# A nanobody interface on a *Vibrio* photolyase

The surface covered by this nanobody consists mainly of a helix and an adjoining strand of *Vibrio* deoxyribodipyrimidine photo-lyase, a light-driven DNA repair enzyme. All structures and binding effects described here are computed, and however plausible, none has been measured.

Target sequence: MKLVWLRRDLRAVDNAALNEALISGEPVCALFVATPQQWQQHDLAPIQADLIYRRLFALQEELSALNVPLLYREVATFADSVDAVQQVAVASGAKQVLANRDYELNEQKRDALAAERLQQHGIDWHSFDDKCVMAPGSV

Starting nanobody: EVQLVESGGGLVQTGGSLRLSCTASGSLSENFMMGWYRQVPGTQYELVAGIAGNSHTFYEDSVKGRFTISRDNAKNTLYLQMNSLKPEDTGMYYCAGWSYDLFTRSWGQGTQVTVSS

Numbering is sequential along each chain, not by an antibody scheme. Residues belong to the binder unless identified as the target's. Each variant is built from, and compared with, the best design so far, called the reference.

## CDR2 and the target helix

The first variant combines Gly50→Phe, at a residue grazing target Phe57, with Tyr59→Arg, at one whose backbone hydrogen-bonds to target Arg54. Evaluation suggests poorer binding. No reliable pose emerges; the phenyl ring may lack room, or the arginine may repel target Arg54.

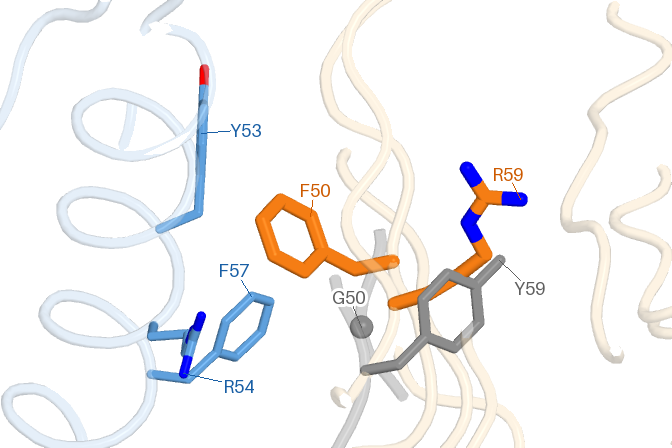
Gly50→Phe and Tyr59→Arg near target Tyr53, Arg54 and Phe57, with old side chains gray, new ones orange and target residues blue. Only one of the repeated predictions is pictured each time, with dashes for its possible hydrogen bonds; the description keeps to bonds found in a majority of the models.

Gly53 lies lightly against target Tyr72 and Glu74, while Phe58 rests on target Asp50, Tyr53, Arg54 and Phe57. If Gly53→Lys and Phe58→His are made, binding is likely to be poorer. The pose is uncertain, and histidine may be too polar to replace the phenyl ring.

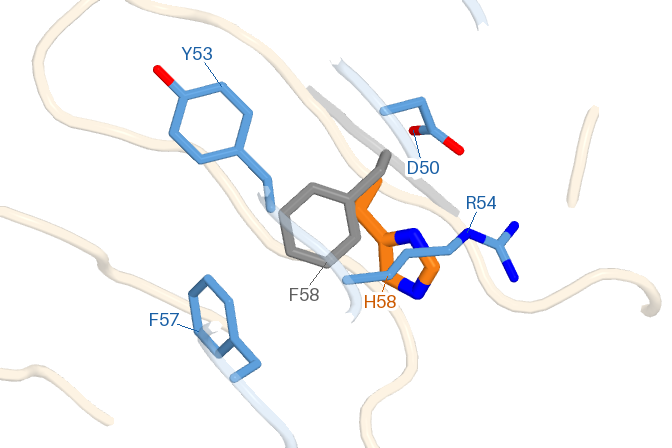
Phe58→His, overlaid on the earlier pose, with target Asp50, Tyr53, Arg54 and Phe57.

Phe58→Asp alters the same contact, alongside Met34→Phe and Gly35→Trp at CDR1 residues that skim target Phe57. The binder is predicted to bind less readily, with no dependable pose. A carboxylate beside target Asp50 and added bulk in CDR1 are both plausible causes.

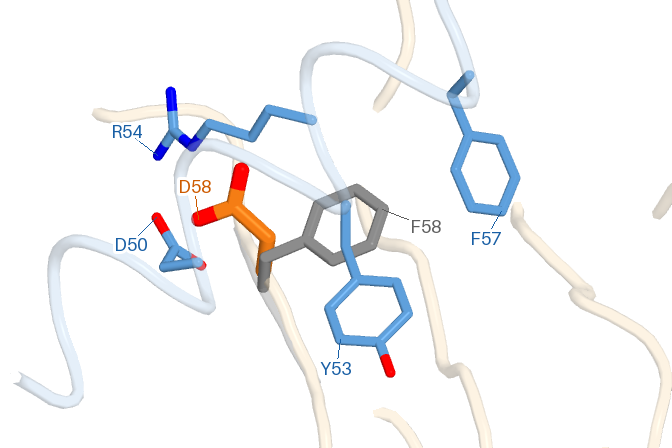
Phe58→Asp, overlaid on the earlier pose, with target Asp50, Tyr53, Arg54 and Phe57.

## The CDR3 base and neighboring loops

Arg105→Ile removes a CDR3 side chain that forms a salt bridge with target Glu61. Modelling suggests much better binding, and this variant becomes the reference. Ile105 lies against target Gln60. Elsewhere, Tyr37 hydrogen-bonds to the backbone of target Phe57, the Gly53 backbone bonds to target Glu74, and Asn54 reaches target Pro36, although Phe103 leaves target Pro69. A compact nonpolar side chain probably lets the binder seat more closely.

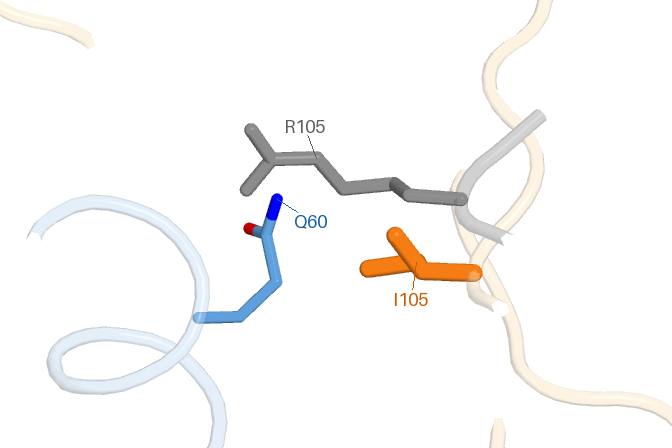
Arg105→Ile beside target Gln60, with the old binder overlaid on the new pose.

If Gly53→Ala and Ile105→Val are made, at the new contacts with target Glu74 and Gln60 respectively, binding is likely to be much poorer. No pose is well defined. Each mutation adds or removes just one carbon, so the fit seems sensitive at one or both positions.

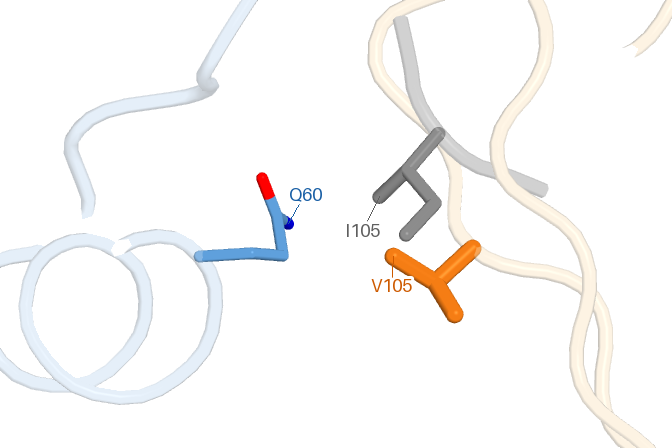
Ile105→Val beside target Gln60.

Met33 nestles among target Tyr53, Leu56, Phe57 and Tyr72, and the Tyr59 backbone still bonds to target Arg54. With Met33→Thr and Tyr59→His, the binder is predicted to bind far less readily. Its placement is unresolved; threonine may be too short and polar for this hydrophobic cluster.

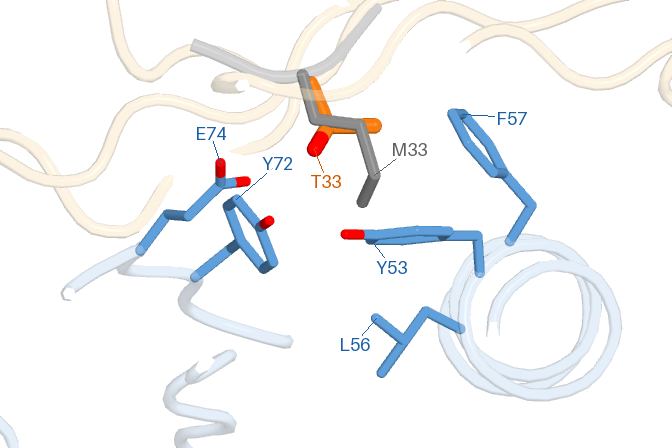
Met33→Thr, overlaid on the earlier pose, with target Tyr53, Leu56, Phe57 and Tyr72.

Thr104→Arg lengthens a residue that touches target Leu71. The calculation suggests much poorer binding. Arg104 finds no stable partner and the pose moves: Phe103 reaches target Cys29, but Met33 leaves target Tyr53 and Tyr37 leaves target Phe57. The new contacts apparently fail to repay those lost on the helix.

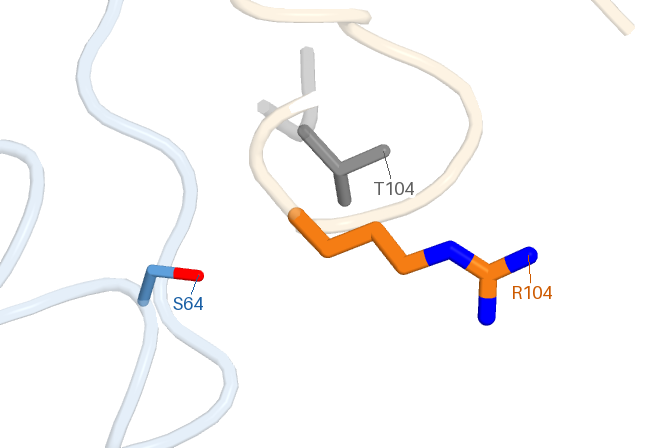
Thr104→Arg near target Ser64, with the old binder overlaid on the new pose.

Trp98 spans target Phe57, Gln60, Leu70 and Tyr72 and hydrogen-bonds to that leucine's backbone, whereas Leu102 has no lasting contact. If Trp98→Ile and Leu102→Ala accompany Thr104→Arg, binding is likely to be much poorer. No credible pose results, and Thr104→Arg alone could account for the decline.

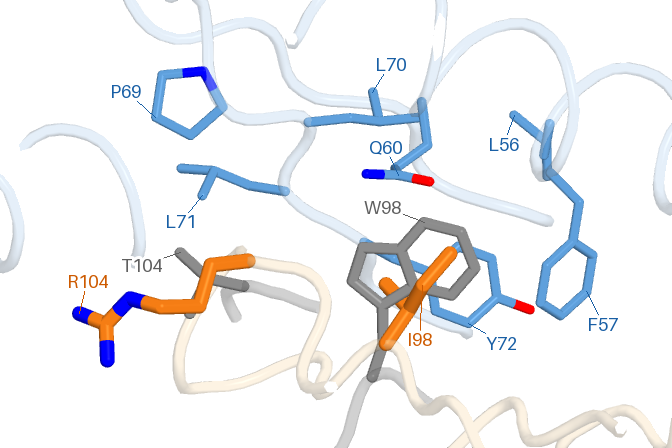
Trp98→Ile and Thr104→Arg, overlaid on the earlier pose, with target Phe57, Gln60, Leu70, Leu71 and Tyr72.

## The aromatic patch and the strand edge

Gly35→Tyr and Phe58→His alter two neighbors of target Phe57, the first in glancing contact and the second closely packed. The binder is expected to bind far less readily. No clear pose forms, perhaps through crowding at position 35 or weaker packing at 58.

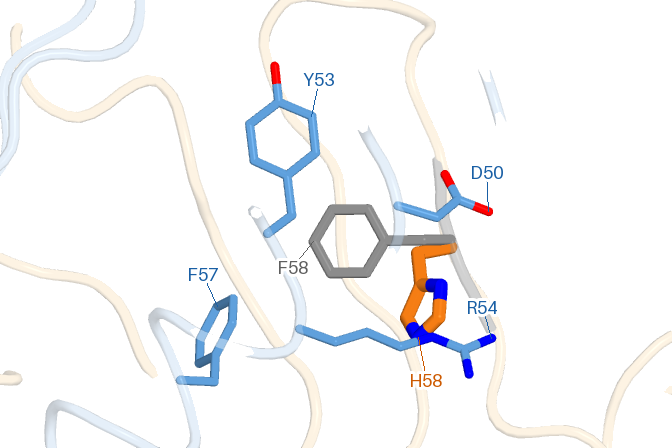
Phe58→His, overlaid on the earlier pose, with target Asp50, Tyr53, Arg54 and Phe57.

Phe58→His next joins Trp98→Asp and Thr104→Phe, changing contacts with the target's helix and its Leu70–Tyr72 strand segment. Modelling suggests much poorer binding. In a displaced pose, His58 retains only target Phe57, Asp98 touches target Leu71 and Phe104 meets target Pro69. Reduced coverage of the helix is a likely cause.

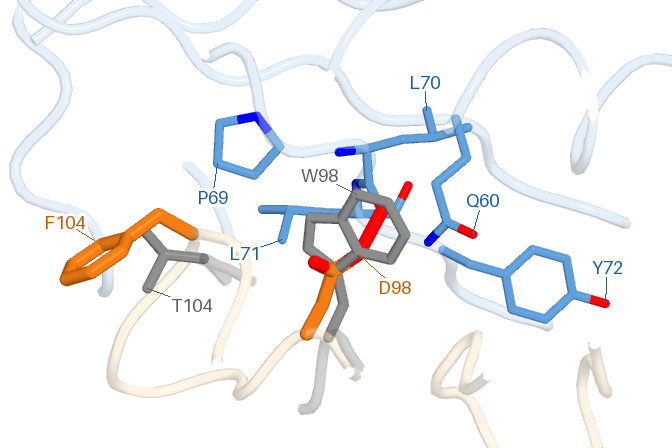
Trp98→Asp and Thr104→Phe near target Gln60 and Pro69–Tyr72, with the old binder overlaid on the new pose.

Met33→Leu, within the hydrophobic cluster, is combined with Leu102→Ala, at a residue without steady contact, and Thr104→Arg, beside target Leu71. If these are made, binding is likely to be better, and all three enter the reference. Leu33 keeps methionine's partners and Arg104 lies along target Pro69 and Leu71, while Ala102 remains free and Asp61 loses its salt bridge with target Arg54. Since Thr104→Arg was unfavorable alone, its effect depends on context; the less flexible leucine may help steady the pose.

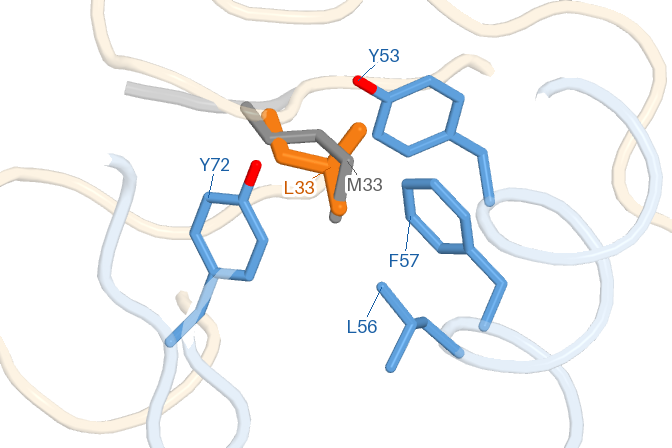
Met33→Leu among target Tyr53, Leu56, Phe57 and Tyr72.

Gly53→Asn changes the residue whose backbone bonds to target Glu74, while Ser55→Gly and Asp101→Val change residues lacking stable contacts. The binder is predicted to bind far less readily. It adopts no convincing pose, which the contacts alone do not explain.

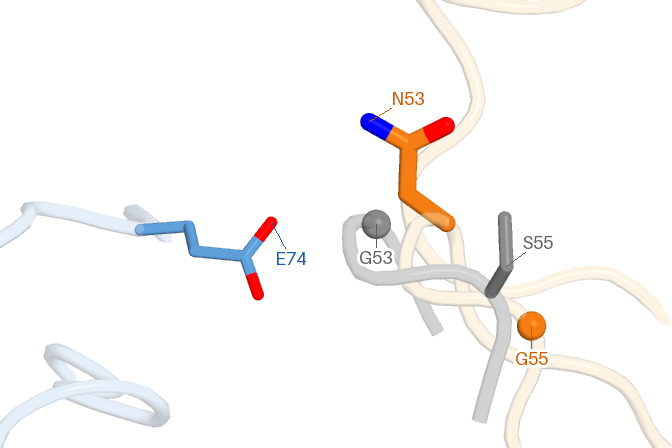
Gly53→Asn and Ser55→Gly near target Glu74.

Phe103→Arg replaces a ring now lodged against target Leu71, Arg73, Val88 and Ala91. The calculation suggests much poorer binding. Arg103 only brushes target Cys29 and Pro69, and the shifted pose separates Trp98 from target Phe57 and Tyr72, though the Asp61 salt bridge returns. A cation probably suits this largely nonpolar site poorly, especially beside target Arg73.

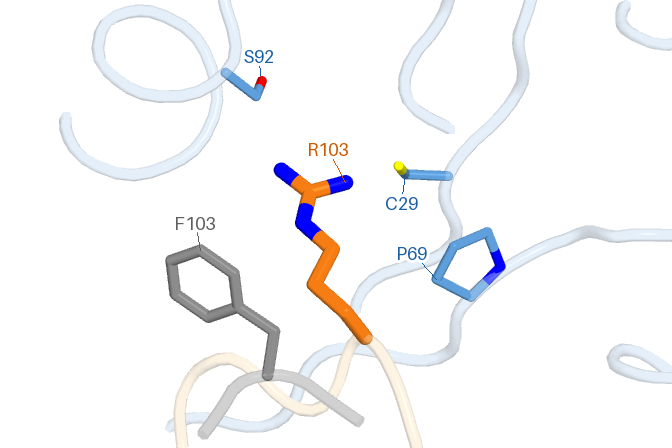
Phe103→Arg near target Cys29, Pro69 and Ser92, with the old binder overlaid on the new pose.

Tyr100 leans on target Arg73 and bonds to it through its own backbone, Arg104 covers target Pro69 and Leu71, and Gly35 skims target Phe57. If Gly35→Tyr, Tyr100→Glu and Arg104→Ser are made, binding is likely to be much poorer. The pose is indeterminate; lost strand packing or crowding may outweigh any attraction between the glutamate and target Arg73.

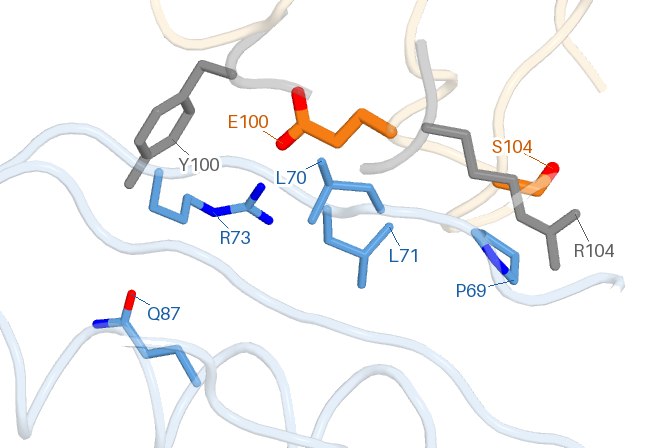
Arg104→Ser and Tyr100→Glu near target Pro69, Leu71 and Arg73.

## Across helix and strand

Phe58→Pro, Trp98→Tyr and Tyr100→Lys replace aromatics that touch the target's helix, helix–strand junction and Arg73, respectively. The binder is expected to bind far less readily. The pose shifts, with Pro58 keeping only target Tyr53 and Phe57, Tyr98 moving to target Pro69 and Leu71, and Lys100 disengaging. The combined loss of packing probably explains the result.

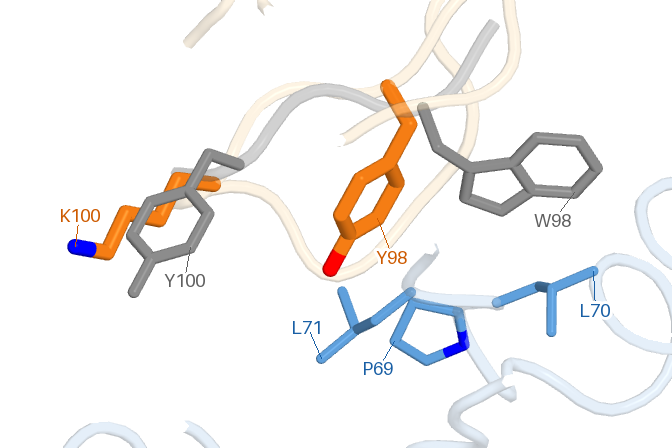
Trp98→Tyr and Tyr100→Lys near target Pro69, Leu70 and Leu71, with the old binder overlaid on the new pose.

Asn54→His, Trp98→Glu and Ile105→Phe alter contacts with target Pro36, the helix–strand junction and target Gln60, respectively. Evaluation suggests poorer binding. Phe105 keeps its partner, His54 grazes target Glu74, and Glu98 forms a salt bridge with target Arg73. That ion pair seemingly cannot compensate as position 98 and Tyr37 leave target Phe57 and Leu33 leaves target Tyr53.

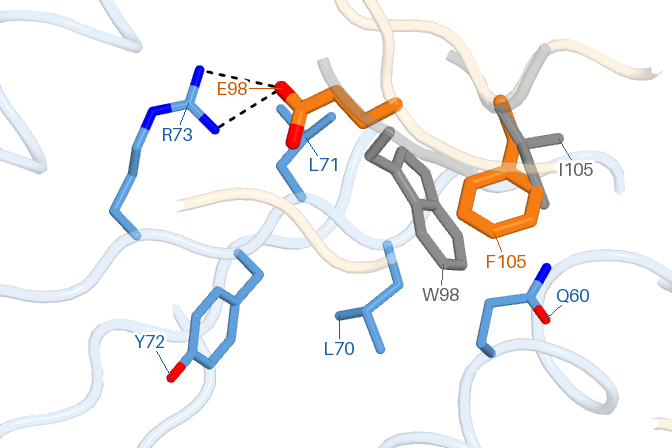
Trp98→Glu and Ile105→Phe near target Gln60, Leu71 and Arg73, with the old binder overlaid on the new pose.

Gly53→Asn, at the backbone bond to target Glu74, is paired with Trp98→Ile, between helix and strand. If both are made, binding is likely to be much better, and the pair joins the reference. In a new pose, Asn53 makes only light contact, while Ile98 retains target Phe57 and Gln60. Phe32 gains target Leu56 and Tyr72 and Asn54 hydrogen-bonds to target Tyr53, although Phe103 leaves target Leu71. Isoleucine may free space while preserving nonpolar contact, but neither mutation is isolated, and each appeared earlier in an unfavorable combination.

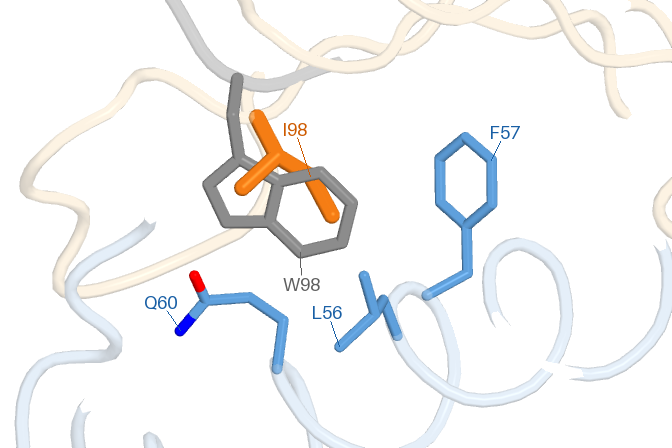
Trp98→Ile beside target Leu56, Phe57 and Gln60, with the old binder overlaid on the new pose.

Gly35→Thr adds a side chain near target Phe57, and Tyr59→Phe removes a hydroxyl from the residue whose backbone bonds to target Arg54. The binder is predicted to bind far less readily, without a trustworthy pose. Since phenylalanine can make the same backbone bond, crowding at position 35 seems the likelier cause.

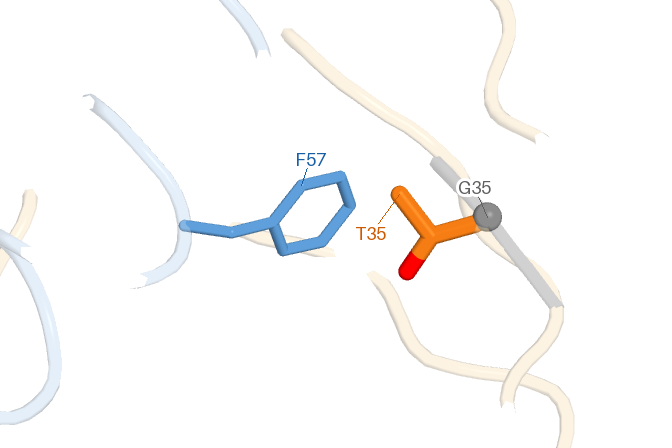
Gly35→Thr, overlaid on the earlier pose, beside target Phe57.

## What the target surface favors

The best design carries Met33→Leu, Gly53→Asn, Trp98→Ile, Leu102→Ala, Thr104→Arg and Arg105→Ile. It has a confidently modelled interface and is predicted to bind much better than the starting nanobody.

Final nanobody: EVQLVESGGGLVQTGGSLRLSCTASGSLSENFLMGWYRQVPGTQYELVAGIANNSHTFYEDSVKGRFTISRDNAKNTLYLQMNSLKPEDTGMYYCAGISYDAFRISWGQGTQVTVSS

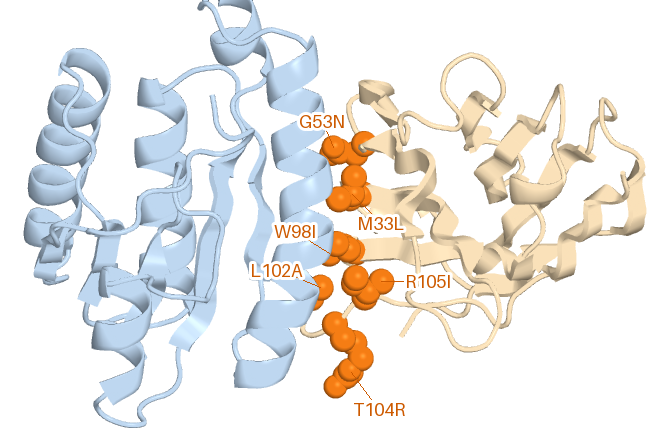
The final complex, with the target pale blue, the binder pale orange and side chains that differ from the start as orange spheres.

The predictions favor nonpolar coverage of target Tyr53 and Phe57, with an aliphatic residue at 33, phenylalanine at 58 and, in this final context, isoleucines at 98 and 105 that also reach target Gln60. Phe32, Tyr100 and Phe103 extend aromatic packing to target Leu56, Tyr72 and Pro69.

Polar contacts surround this core. Asn54 bonds to target Tyr53 and Glu74, His56 to target Asp50, and the CDR3 backbone to the target strand. Glu60 and Asp101 pair with target Arg54 and Arg73, respectively.

The predictions disfavor arginine at 103 or 105, and any salt bridge gained at the expense of helix packing. Variants that enlarge Gly35, replace Phe58 or Tyr59, or place an acid at 98 all fare worse, although these mutations are only tested in combination. Substitutions at 53, 98 and 104 are best judged together with the mutations that accompany them.